The target was a gamma-glutamylcyclotransferase AIG2-like domain-containing protein from Gammaproteobacteria.

Target sequence: MTTHIVAVYGTLREGLNNHKLIAGCKRIGLGWLTGFRMYNLGDFPGIIPTHDESGRVRVEWYDVSGEILEELDRLEGFNPESLKTSLFTRKRVFSPYGQGWIYIYNQPLSSAPYMEAGDWERFTREDKESKQTSNTFRQQEMHHCEQAMPA

Starting nanobody, numbered sequentially along the chain: QVQLQESGGGLVQAGGSLRLSCAASGRTSSIIGMGWFRQAPGKEREFVATIYFILGSTYYTDSVKGRFTISRDNAKNTVYLQMNSLKPDDTAVYYCAALTEFTNDLANEEYYDYWGQGTQVTVSS

The predicted pose of the binder on its target:
Amino acid sequence: MTTHIVAVYGTLREGLNNHKLIAGCKRIGLGWLTGFRMYNLGDFPGIIPTHDESGRVRVEWYDVSGEILEELDRLEGFNPESLKTSLFTRKRVFSPYGQGWIYIYNQPLSSAPYMEAGDWERFTREDKESKQTSNTFRQQEMHHCEQAMPA
Amino acid sequence: QVQLQESGGGLVQAGGSLRLSCAASGRTSSIIGMGWFRQAPGKEREFVATIYFILGSTYYTDSVKGRFTISRDNAKNTVYLQMNSLKPDDTAVYYCAALTEFTNDLANEEYYDYWGQGTQVTVSS
């Protein structure tokens, strides 16, 4: 059975809302990748490669089946037949386990804030703690369903 | 807690060889790679070589390629640095270091979680 190595840095990370797509897959490592900058796109992050190897992103590495990789492509809005319109594209990245994949944001950044720490799980956890403190006296809001929560 | 112990340093004439060893002890199951840095007098500590354990992939700074070889003994949690064709510029304190997480920036000391105390290598002209 052919498997693929994937670095995940956003909503697919353990403890976050899309992790269930890969929860049955083998996590083979943790680490950092330099040469990328992470941006806050609201409900999910995106990364952009840098020319000068500046920036870093916190990643979890998973060993996924071809079927799971296709599901990840759908989540990330990657369409190999139409790269320009893809929300994310896949790029090869080095890992100590061989070549892997990482999803690169493929739309304009506009004014998305740069995340210097490069760690979406940490940001999400700290943001929840901050909002939990301010939400002490607010009623629960109805949530709109999100179509996709990539990266 | 992991402890790293270097050995094998000493005095050697230019053109000679030395083999450094680094033994890891303690809670070693989290280590995924080990490597060597060196610090010459009055200089910053610099990367020499690292080996990742899973595939045995090796990485070297340019000035030692072809002369130094890093290897691992799986049975002993020990990593070796075979240093051939030694030059006076190789004179330094050599430090063993260990990784518990992978990085694509192996020359950066901040990614190594454990360090040995160092062993002196002196290459006479």

All structures and binding outcomes described here were computed, not measured.

## Round 1: I32L/Y52F

The binder's I32, in CDR1, had no stable target contact, while Y52, in CDR2, rested on target P96. With I32L/Y52F, predicted binding was essentially unchanged, and the starting sequence remained the working design. L32 reached target P96 and Y97, and F52 touched F94 as well as P96, so extra nonpolar contact with this loop was apparently not enough.

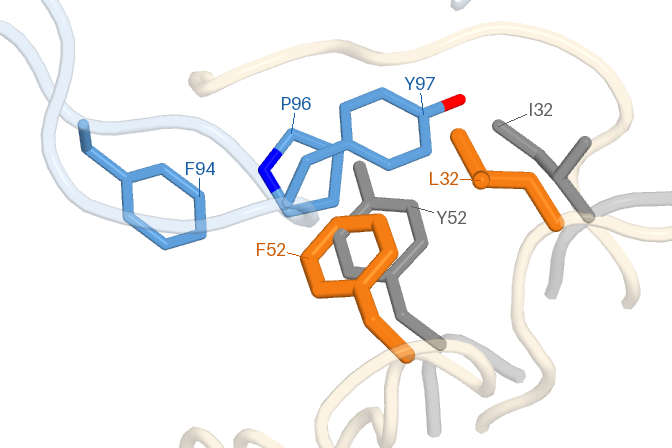
I32L/Y52F near target F94, P96 and Y97, with old side chains in gray, new ones in orange and target residues in blue. In every panel, a dashed line is a polar contact in that particular model; only those that persist from model to model count as bonds in the text.

## Round 2: Y52F/S57K

Y52F was next paired with a lysine at CDR2 position 57, where the serine had no consistent contact. Predicted affinity stayed about level, and neither mutation was kept. F52 held the tyrosine's contact with target P96, suggesting that the hydroxyl was dispensable, and K57 lay against target F94.

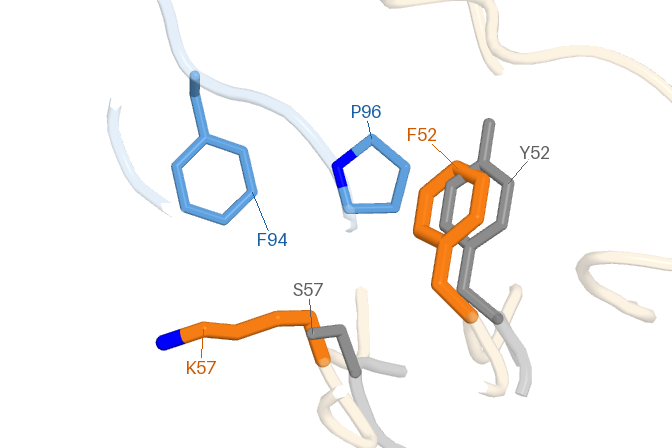
Y52F/S57K beside target F94 and P96.

## Round 3: S57K/F102L

S57K was combined with a leucine at CDR3 position 102. There, phenylalanine had packed against target G29, W61, P96 and Y97 and formed backbone-to-backbone hydrogen bonds with L30 and W32. The variant was predicted to bind worse and was dropped. L102 kept all these partners, but K57 only grazed target P96, and binder D105 lost touch with target T34. The smaller leucine may have filled the space less well in this setting.

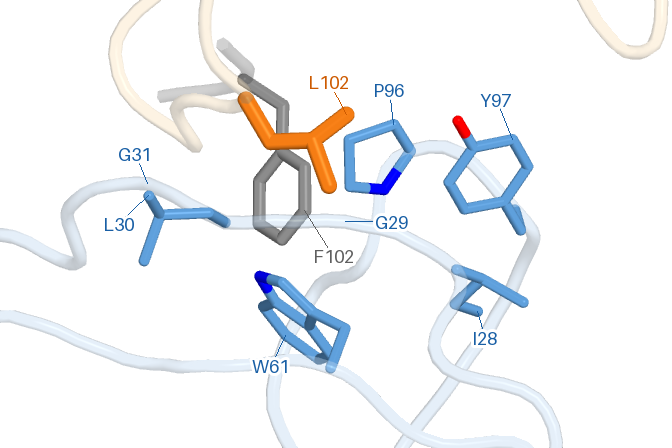
F102L among target L30, W61, P96 and Y97.

## Round 4: E101M/Y111Q

In CDR3, E101 lay against target L30 and formed a salt bridge with R58, while Y111 packed on target W32 and hydrogen-bonded to R56. Predicted affinity decreased sharply with E101M/Y111Q, and the pair was rejected. No reliable complex was obtained. Losing the charge pair, the aromatic ring or both could account for this.

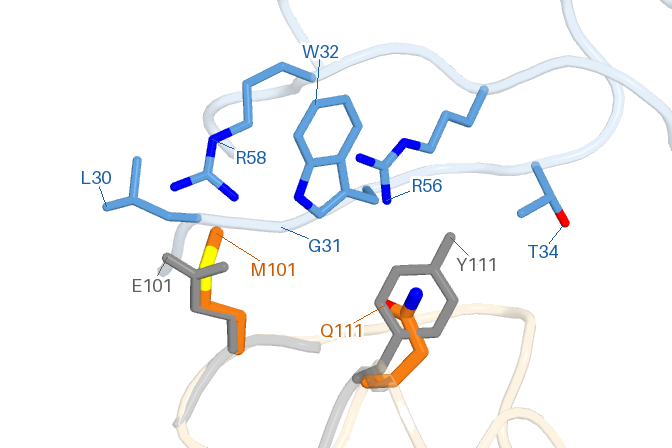
E101M/Y111Q laid onto the earlier design's pose, near target L30, W32, R56 and R58.

## Round 5: Y52F/Y111F

This round removed the hydroxyls from binder Y52, on target P96, and binder Y111, on target W32 and R56. The variant came out ahead in the prediction and became the working design. F52 stayed on P96, while F111 gave up the R56 hydrogen bond and packed against W32 and T34. A fully nonpolar ring may suit that surface better. Two earlier pairs containing Y52F had brought no gain, which pointed toward Y111F without isolating it.

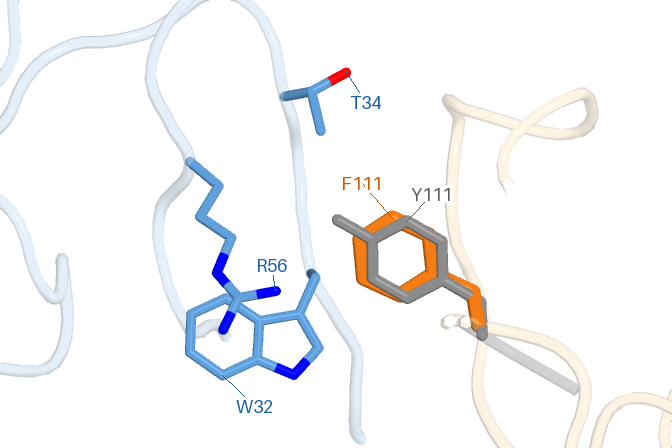
Y111F beside target W32, T34 and R56.

## Round 6: I32A/N104E

Binder I32 had no lasting contact, whereas N104, in CDR3, packed against target L33 and hydrogen-bonded to both the backbone and side chain of T34. I32A/N104E was predicted to bind far worse and was discarded. Its placement on the target was uncertain. Glutamate is longer than asparagine and cannot donate a side-chain hydrogen bond, so it may have fitted poorly at T34.

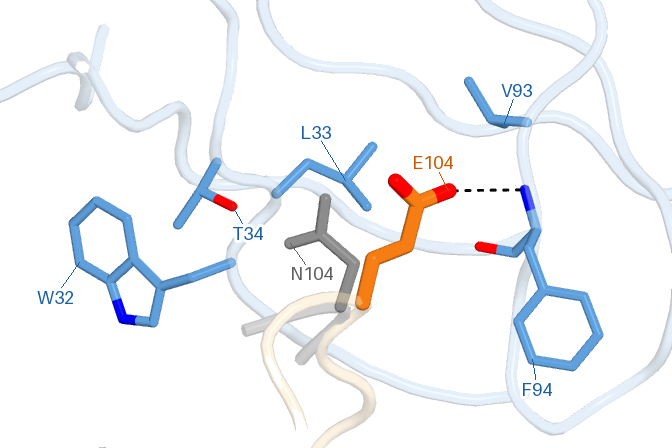
N104E near target W32, L33, T34 and F94.

## Round 7: F52P/F102P

Prolines replaced binder F52, on target P96, and binder F102, which now packed against target L33, W61, S95 and P96 and paired with the backbone of L30 and W32. Predicted binding was greatly reduced, so the working design stood. No dependable pose emerged. Proline lacks a backbone NH and restricts the chain, which probably disrupted the pairing at 102, and two aromatic rings were lost as well.

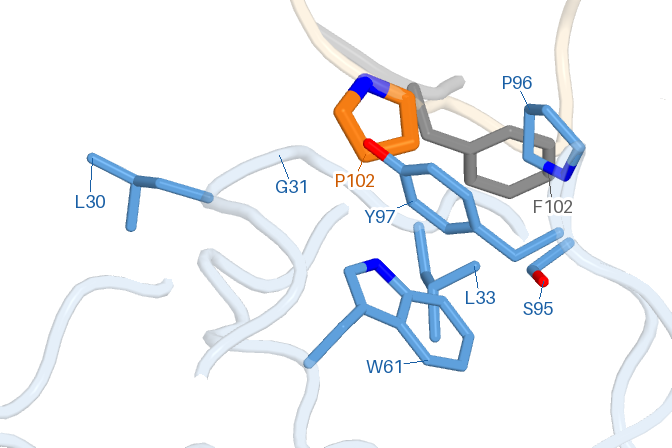
F102P among target L30, L33, W61 and P96.

## Round 8: Y59N/N104D

The binder's Y59, in CDR2, rested against target F94, and N104 held target L33 and T34. Y59N/N104D came out far behind in the prediction and was not kept. N59 had no stable contact, while D104 retained the packing and both hydrogen bonds. Loss of the ring against F94 was a plausible cause, although the new charge at 104 may also have carried a cost.

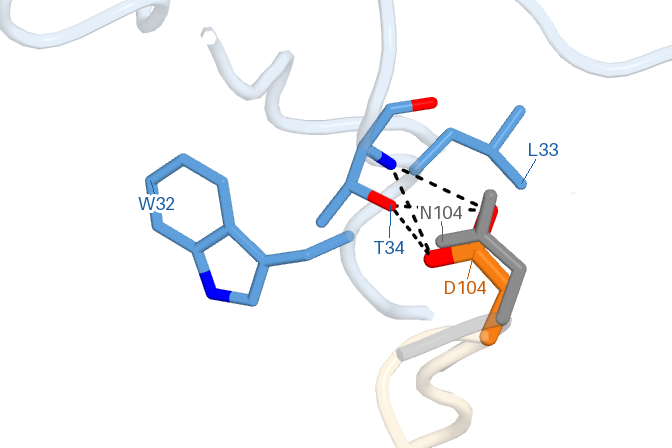
N104D beside target W32, L33 and T34.

## Round 9: L55N/F102W

An asparagine replaced L55, a CDR2 residue packed against target Y97, and a tryptophan replaced binder F102, next to target W61 and P96. Predicted affinity decreased, and both were set aside. N55 traded the Y97 contact for a hydrogen bond to the P96 backbone. W102 kept the earlier contacts and added target F94, while binder D105 came close to target E53. Lost nonpolar packing and repulsion between the two acids may have outweighed the additions.

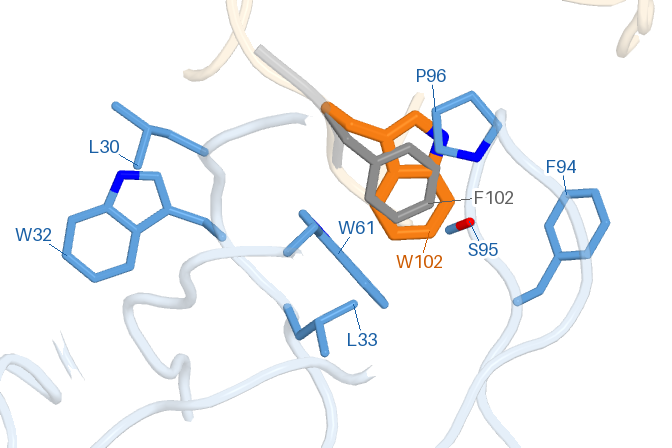
F102W among target L33, W61, F94 and P96.

## Round 10: T103Q/D105G

In CDR3, T103 only brushed target W32, and D105 lay against target T34. With T103Q/D105G, predicted binding was strongly reduced, and the pair was dropped. The binder could not be placed with confidence. These modest contacts hardly explained so large an effect, but glycine may have loosened the loop, or glutamine may have crowded it.

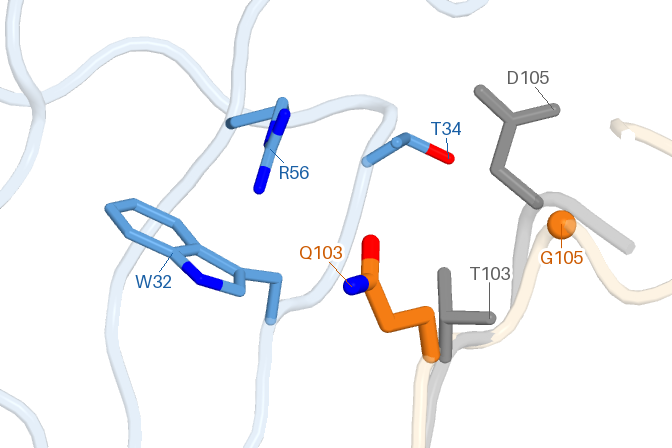
T103Q/D105G near target W32, T34 and R56.

## Round 11: I54P/F102L

Binder I54, in CDR2, packed against target Y97, and F102 sat against target L33, W61, S95 and P96. I54P/F102L was predicted to bind worse, leaving the working design as it was. P54 still touched Y97. L102 kept the backbone hydrogen bonds and contacted G29, W61, P96 and Y97, but binder E101 lost its packing on target L30. A small shift in CDR3 or a stiffer CDR2 could have been responsible.

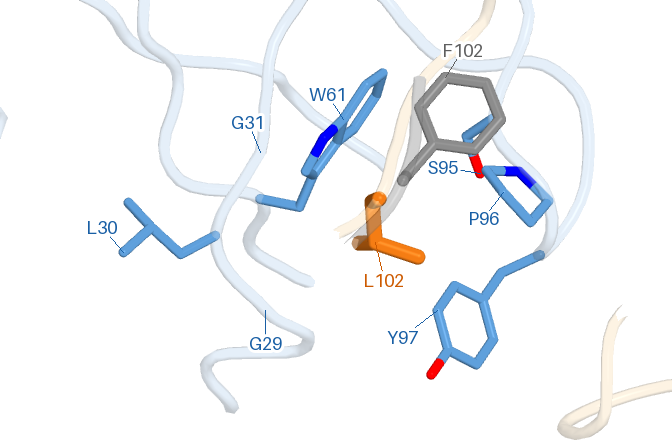
F102L near target L30, W61, P96 and Y97.

## Round 12: Y59M/N104I

Methionine replaced binder Y59, on target F94, and isoleucine replaced binder N104, on target L33 and T34. Predicted affinity decreased steeply, and the variant was rejected. It gave no trustworthy pose. An isoleucine side chain cannot hydrogen-bond to T34, and methionine lacks a flat ring to set against F94, so either could have contributed.

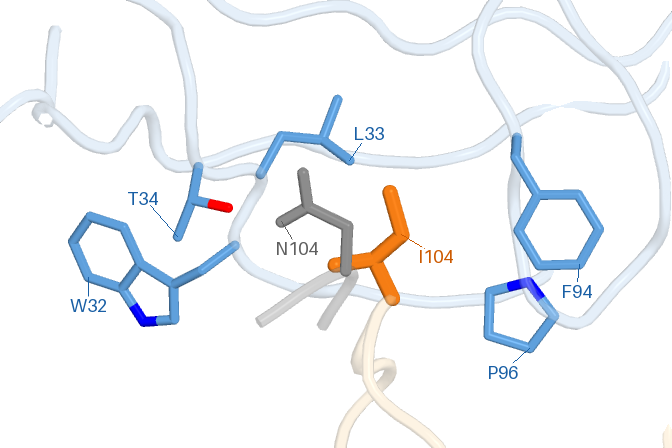
N104I near target L33, T34 and F94.

## Round 13: I54W/E101T

This round changed binder I54, which touched target Y97, and binder E101, which touched target L30 and paired with R58. I54W/E101T fell far behind in the prediction and was not carried forward. The modelled arrangement was unreliable. Threonine could not preserve the salt bridge, and tryptophan may have been too bulky beside Y97.

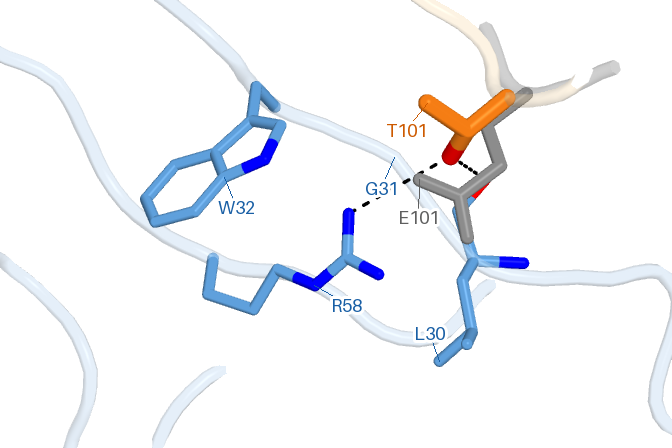
E101T near target L30, W32 and R58.

## Round 14: F52L/I54M

Binder F52 and I54 rested on target P96 and Y97, respectively. With F52L/I54M, predicted binding was improved, and this became the working design. L52 made only glancing contact with target F94, while M54 stayed on Y97. In CDR3, T103 gained a hydrogen bond to the backbone of target W32, although F102 lost contact with L33 and N104 lost its bond to the T34 side chain. Flexible methionine may have let the binder settle differently, but the two mutations were not separated.

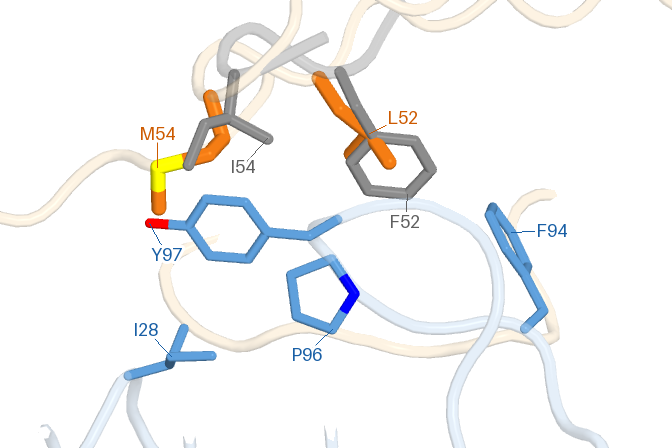
F52L/I54M beside target F94, P96 and Y97.

## Round 15: L52F/F102L

Phenylalanine was restored at binder position 52, where leucine had scarcely reached target F94. Leucine replaced binder F102, which then packed against target W61, F94, S95 and P96 and had a backbone bond only to W32. Predicted affinity increased, and both mutations entered the working design.

F52 packed against F94 and P96, while L102 touched W61, P96 and Y97 and paired with the backbone of both L30 and W32. Binder S57 and Y59 also reached P96, with S57 hydrogen-bonding to its backbone. F102L had been part of two setbacks, both with F52 present, so its value probably depended on context. With M54 and S57 in place, the smaller side chain may have let CDR2 sit closer to the target loop.

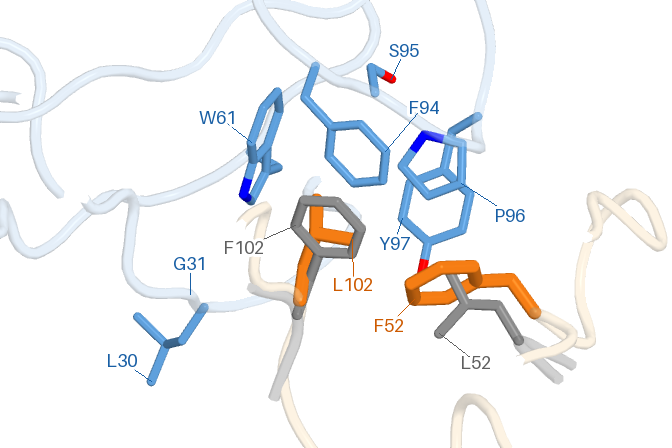
L52F/F102L among target L30, W61, F94, P96 and Y97.

## Round 16: L55I/T103E

Binder L55 lay against target Y97, and T103 hydrogen-bonded to the backbone of target W32. L55I/T103E was predicted to bind much worse and was discarded. No convincing pose was found. As with glutamine earlier, a longer side chain at 103 may not have fitted, though isoleucine's branching near the backbone could also have disturbed CDR2.

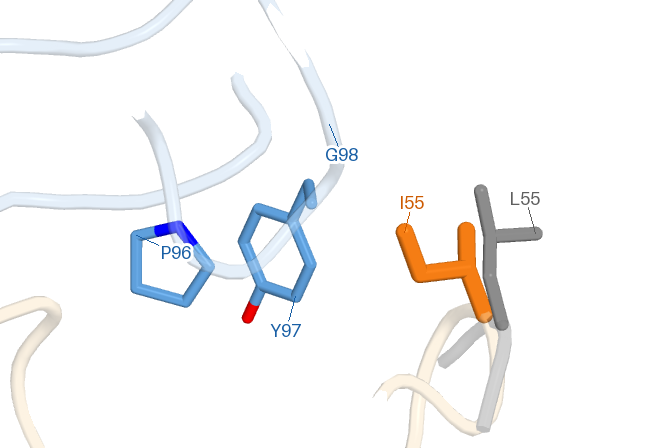
L55I near target P96, Y97 and G98.

## Round 17: S57T/F111V

The binder's S57 touched target P96 and hydrogen-bonded to its backbone, while F111 covered target W32 and T34. Predicted binding was sharply reduced by S57T/F111V, and neither was retained. The complex was again uncertain. Valine probably covered too little of W32, and threonine's extra methyl may have crowded P96.

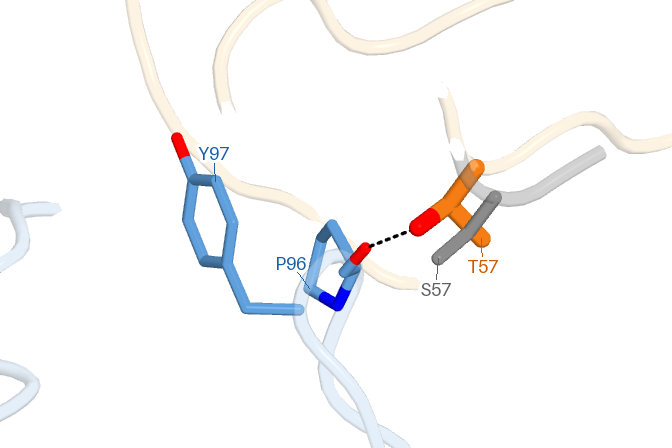
S57T beside target P96 and Y97.

## Round 18: Y59M/E101M

Methionines replaced binder Y59, on target F94 and P96, and binder E101, on target L30 and R58. The variant came out far behind in the prediction and was rejected. M59 had no persistent contact, and M101 touched R58 without forming a salt bridge. Binder F52 and N104 also lost target F94, and S57 lost its packing on P96. The ring and the charge pair may together have steadied the wider interface.

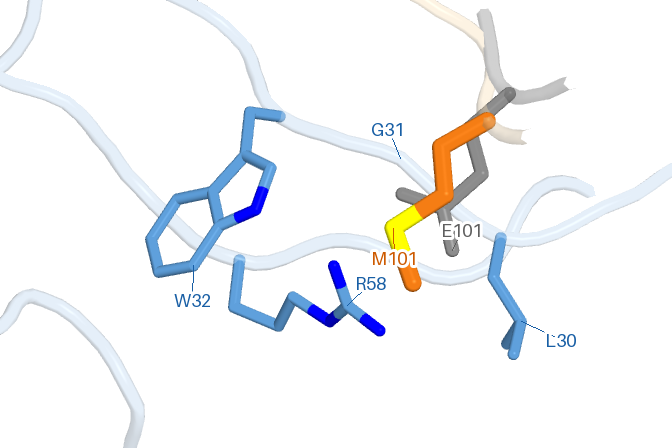
E101M near target L30, W32 and R58.

## What the predictions favored

The best design, from round 15, carried Y52F/I54M/F102L/Y111F. It had a confidently modelled interface and was predicted to bind far better than the starting nanobody.

Final sequence: QVQLQESGGGLVQAGGSLRLSCAASGRTSSIIGMGWFRQAPGKEREFVATIFFMLGSTYYTDSVKGRFTISRDNAKNTVYLQMNSLKPDDTAVYYCAALTELTNDLANEEFYDYWGQGTQVTVSS

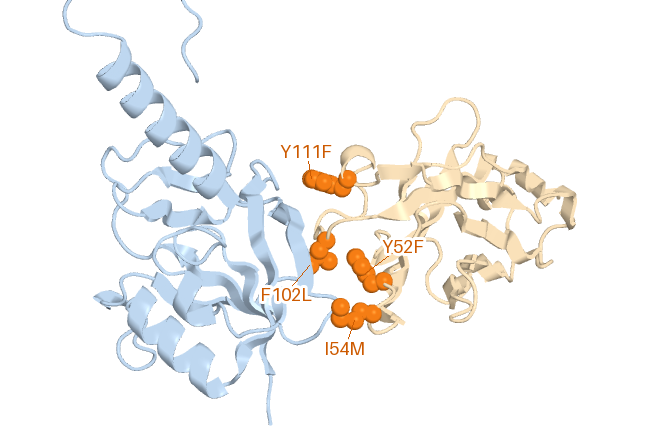
The final complex, with the target in pale blue, the binder in pale orange and side chains that differ from the start as orange spheres.

The predictions favored a binder that gripped two neighbouring surfaces. On the target's F94–Y97 loop, they favored aromatic binder residues at 52 and 59 against F94 and P96, nonpolar methionine and leucine at 54 and 55 against Y97, and a small serine at 57 bonding to the P96 backbone.

Along the target's strands, they favored an acidic binder residue at 101 facing R58 and a hydrophobic one at 102, with its backbone free to pair with L30 and W32. Leucine served there only in the final context. Threonine at 103 bonded to the W32 backbone, asparagine at 104 bonded to T34, aspartate at 105 rested on T34, and phenylalanine at 111 covered W32.

The changes to avoid were proline at 52, 54 or 102, loss of the ring at 59 or 111, loss of the charge at 101, longer side chains at 103 and replacement of N104. Each was tested alongside another mutation, so these cautions were inferences from pairs. Additional contacts alone did not ensure better predicted binding.